# Residue swaps in a nanobody against a carboxypeptidase regulatory-like domain

The target is a bacterial carboxypeptidase regulatory-like domain-containing protein.

Target sequence: MRIFSLLVVLLLASFGCDSGPKLYDISGKVSFDGVPVAKGDITLRPEKTSTAPQGAMIKDGSFQMKANEGKYKVEIISTRLVPGKKGPMGEDAIEEFIPEKYNTKTTLSAEVKTTGKNELLFELTSKK

Starting nanobody, numbered sequentially along the chain: EVQLAESGGGLVEPGGSLRLSCAASGRISRFRKVGWGRQAPGKQRELVATITSSGLIFYVDSVKGRFTISRDNAKNTVYLQMNSLKPEDTAVYYCNALSPTVSNIAFLSWGQGTQVTVSS

All structures and binding changes here are computational predictions, not experimental observations.

## Trial 1: R32→L

With R32→L in CDR1, the nanobody is predicted to bind more weakly than the starting design, our initial reference. The arginine lies against target E96 and forms a salt bridge with it. Leucine cannot pair with that charge, which may explain the loss, though the model gives no reliable placement for the variant.

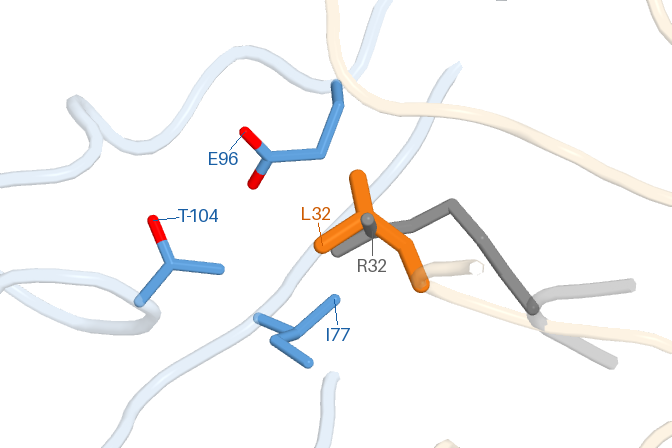
R32→L near target I77, E96 and T104, with the old side chain in gray, the new one in orange and target residues in blue. Each close-up shows one of several predicted models, with close polar atoms joined by dashes; the text goes by what most predictions agree on, which may be fewer bonds.

## Trial 2: L108→G

The CDR3 swap L108→G is expected to hurt. In the reference, L108 makes a main-chain hydrogen bond with target D92 and rests its side chain on target I94. The variant's binding geometry is uncertain, but glycine has nothing to cover I94 with, and its flexibility could loosen the backbone pairing.

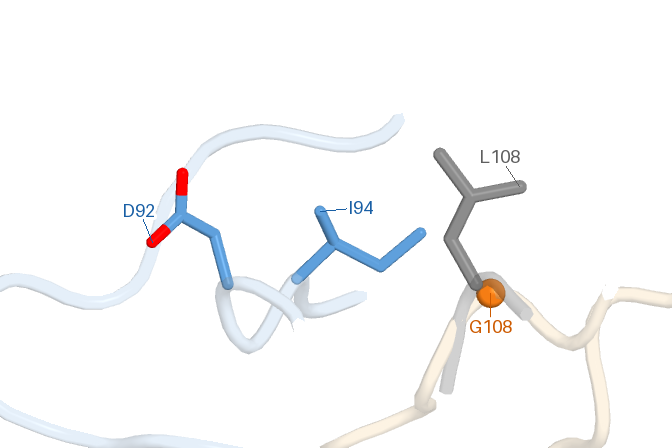
L108→G beside target D92 and I94.

## Trial 3: R32→H

Predicted affinity is lower with R32→H in CDR1. Histidine is shorter than arginine and mostly uncharged at neutral pH, so it is probably a poor substitute in the salt bridge to target E96. That is a chemical inference, since the new contacts cannot be read with confidence.

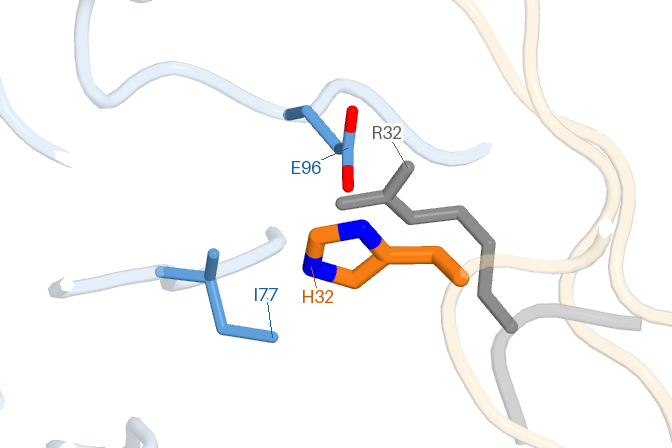
R32→H with target I77 and E96.

## Trial 4: F107→N

F107→N in CDR3 makes the nanobody far less likely to bind, by the model. The reference's phenylalanine sits against target G87, E91 and A93, where a loop runs into a strand. Glycine and alanine leave room for a broad ring to lie close to the backbone. A small, polar asparagine presumably cannot cover that surface, and no dependable complex emerges for it.

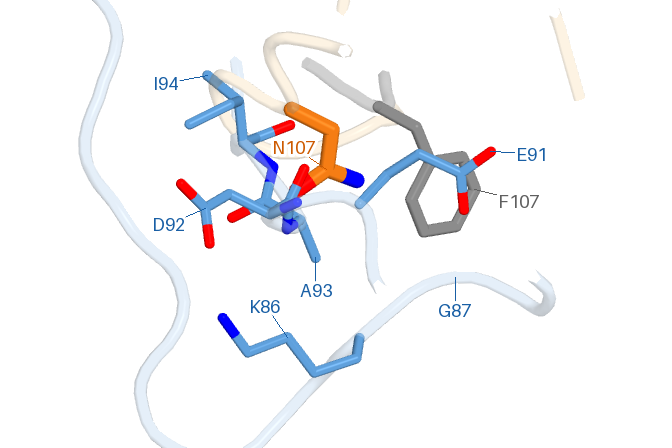
F107→N, with the variant overlaid on the reference pose, among target K86, G87, E91, D92, A93 and I94.

## Trial 5: L108→V

The CDR3 variant L108→V is expected to be a weaker binder. Valine is still hydrophobic, but it is shorter than leucine and branches closer to the backbone, so it may fall short of target I94. The pose is too uncertain to confirm this, but hydrophobic character alone does not seem to be enough here.

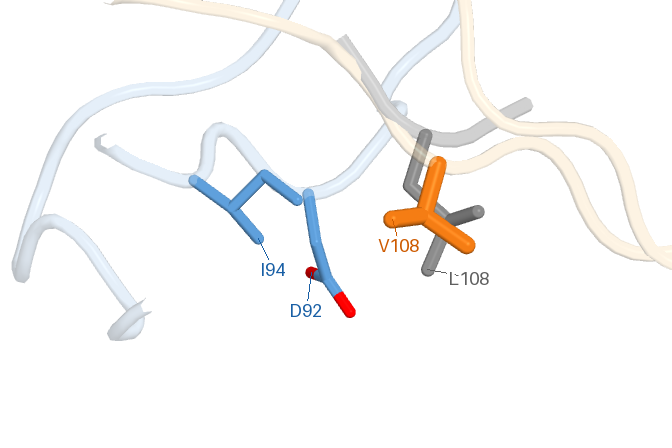
L108→V next to target D92 and I94.

## Trial 6: I105→E

Swapping I105→E in CDR3 lowers predicted affinity. The isoleucine leans on target E95, so a glutamate in its place would trade nonpolar contact for a negative charge beside another one. Repulsion is a plausible cause, although the model does not settle on how this variant sits.

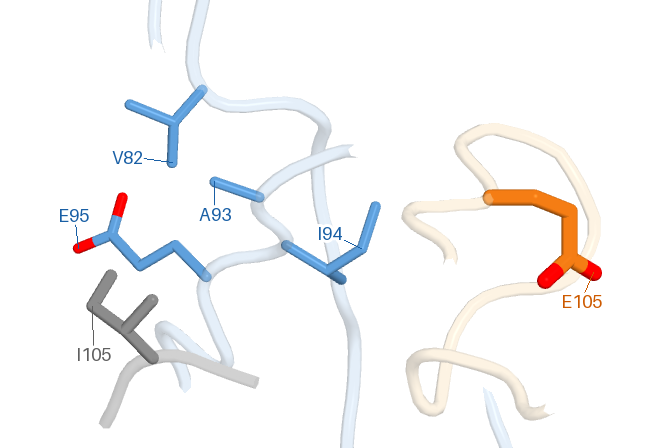
I105→E, with the variant superimposed on the reference pose, near target V82, A93, I94 and E95.

## Trial 7: N104→L

N104→L, also in CDR3, is predicted to weaken binding. The asparagine pairs with target E96 through a backbone hydrogen bond, which leucine could in principle make too. With no trustworthy structure for the variant, the contacts do not explain the result.

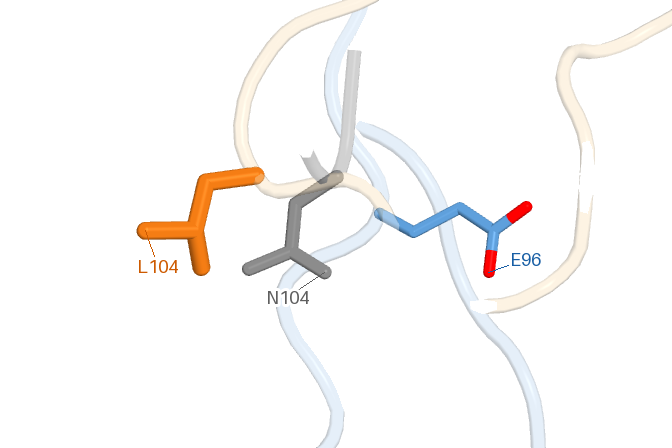
N104→L alongside target E96.

## Trial 8: F58→E

In CDR2, F58→E is expected to hurt binding. The reference's ring lies across target A56 and M57, a nonpolar stretch of strand. Where the glutamate ends up is unclear, but it would probably cover that patch poorly, and burying its charge would be costly.

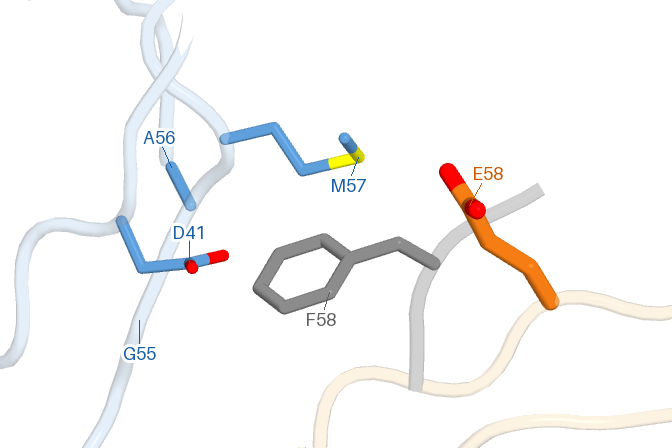
F58→E with target D41, G55, A56 and M57.

## Trial 9: L56→S

The model makes binding less likely with L56→S in CDR2. Leucine nestles against target T43, Q54 and G55. Serine might seem a fair match for polar neighbors, but it is probably too small to fill the same space. Its own contacts remain unresolved.

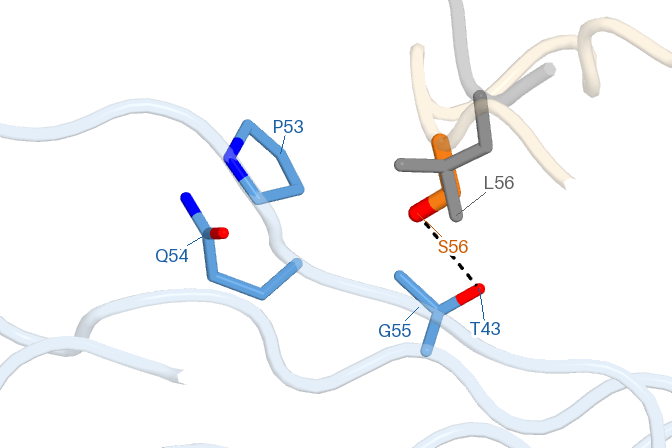
L56→S near target T43, P53, Q54 and G55.

## Trial 10: R32→Q

A nanobody carrying R32→Q in CDR1 is predicted to bind more weakly. Glutamine can donate hydrogen bonds but cannot reproduce the salt bridge to target E96, and the variant is not placed with confidence. Since leucine, histidine and glutamine all fall short, the position seems to need arginine's positive charge, its reach, or both.

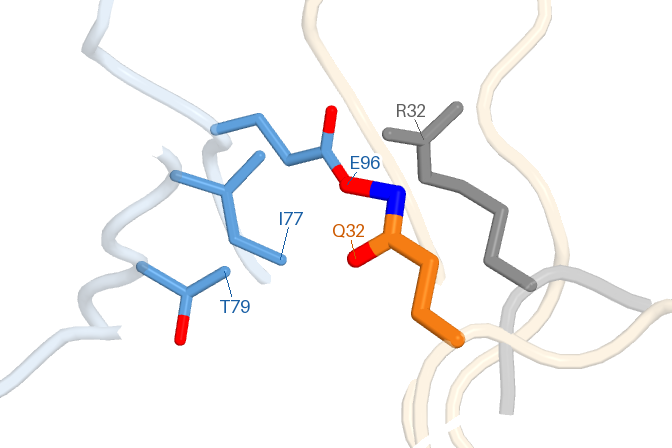
R32→Q beside target I77, T79 and E96.

## Trial 11: L98→F

Predicted affinity drops with L98→F in CDR3, so the starting design remains the reference. L98 makes a hydrophobic contact with target I94. A larger, rigid ring may not fit that spot, though the modelled complex is too doubtful to establish a clash.

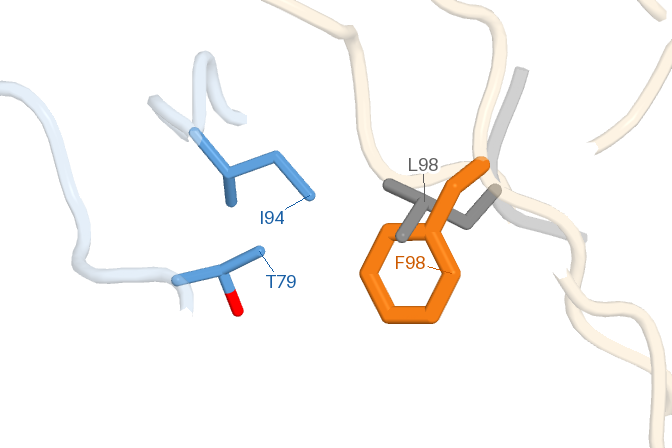
L98→F near target T79 and I94.

## Trial 12: S54→E

With S54→E in CDR2, the nanobody is predicted to bind much more tightly. The serine has no consistent partner on the target, whereas the longer, negatively charged glutamate forms a salt bridge with target R45.

Contacts appear elsewhere too. Binder L56 now touches target P53, binder F58 meets target D41, and K64 in the nanobody framework donates a hydrogen bond to the backbone of target Q64. The new charge pair probably anchors CDR2 and helps this side of the nanobody settle. S54→E is carried forward in the new reference.

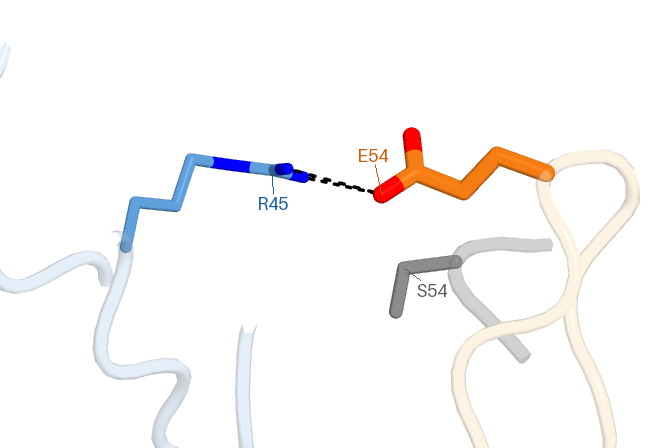
S54→E with target R45.

## Trial 13: L98→I

Adding L98→I in CDR3 is expected to help. Isoleucine contacts target I94 just as leucine does, and the differences show up around it. Binder T101 gains a hydrogen bond to target E96, while binder A106 and L108 pick up contact with I94, in L108's case one also seen in the starting design.

Taken with the phenylalanine result, this suggests that shape matters more than added bulk. Isoleucine is the same size as leucine but branches differently, which may let CDR3 sit more snugly. The reference now carries S54→E + L98→I.

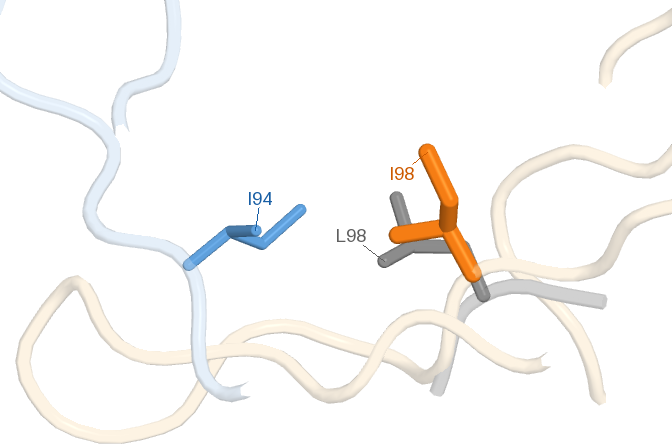
L98→I against target I94.

## Trial 14: N104→G

N104→G in CDR3 is expected to give a weaker binder than the reference, and is not kept. The asparagine's backbone hydrogen bond to target E96 is lost, and glycine only grazes target I94, E95 and E96. Since leucine is also disfavored here, asparagine may help hold the loop in the shape that backbone pairing needs.

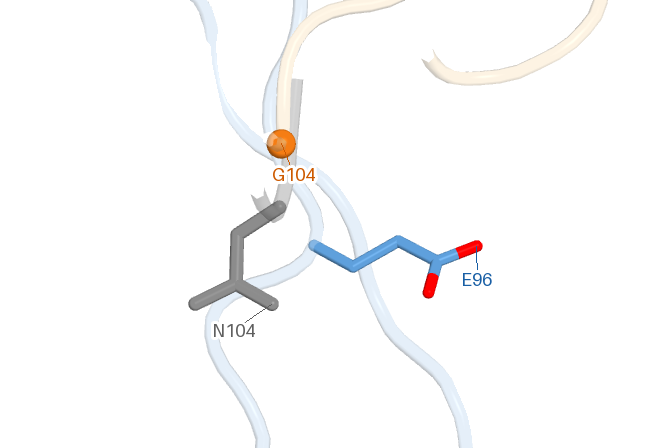
N104→G next to target E96.

## Trial 15: L108→E

Predicted affinity is higher with L108→E in CDR3, and the swap joins the reference. Glutamate keeps both the main-chain hydrogen bond to target D92 and the contact with target I94. Over in CDR2, binder T50 gains a contact with target M57.

Glutamate's methylene groups may supply the reach toward I94 that glycine and valine lack, although those swaps were made in the starting design. Its charge, however, lies close to the negative D92, which should be unfavorable, so the contacts do not fully explain the gain.

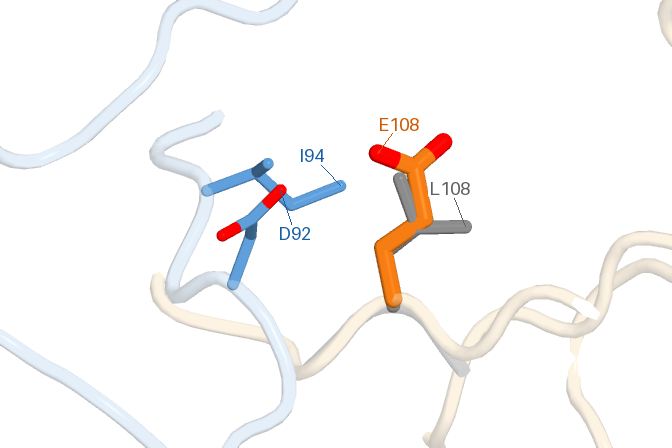
L108→E alongside target D92 and I94.

## The final design and what the target wants

The best design overall is S54→E + L98→I + L108→E, which is predicted to bind far more tightly than the starting nanobody and has a confidently modelled interface.

Final sequence: EVQLAESGGGLVEPGGSLRLSCAASGRISRFRKVGWGRQAPGKQRELVATITSEGLIFYVDSVKGRFTISRDNAKNTVYLQMNSLKPEDTAVYYCNAISPTVSNIAFESWGQGTQVTVSS

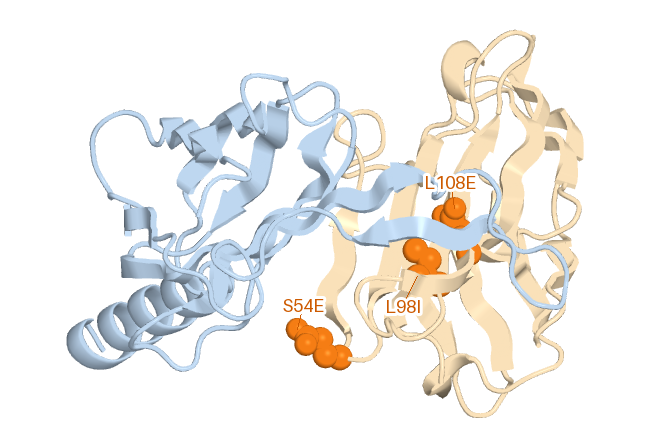
The whole final complex, with the target in pale blue, the nanobody in pale orange and the side chains from S54→E + L98→I + L108→E as orange spheres.

The predictions favor a CDR3 that runs along the target strand from D92 to E96, with binder residues 104, 106 and 108 pairing backbone to backbone with target E96, I94 and D92. On that scaffold they favor asparagine at 104, a nonpolar isoleucine at 105 and especially the aromatic ring at 107. Target I94 is best served by isoleucine at binder position 98 and a side chain at 108 long enough to reach it, with glutamate the best of those tried.

In CDR2, the model prefers substantial hydrophobic side chains, L56 and F58, over the target surface around P53 to M57. Complementary charges complete the interface, with binder R32 pairing with target E96 and binder E54 with target R45. Binder K33 and E46 also form modelled salt bridges, to target D41 and K59 respectively, though no trial tests them.

The predictions argue against removing the binder's positive charge at 32, shrinking 56 or 108, putting an acid at 58 or 105, introducing a bulky ring at 98, or replacing N104 with leucine or glycine. Most strongly, they argue against trading the ring at 107 for a small polar side chain.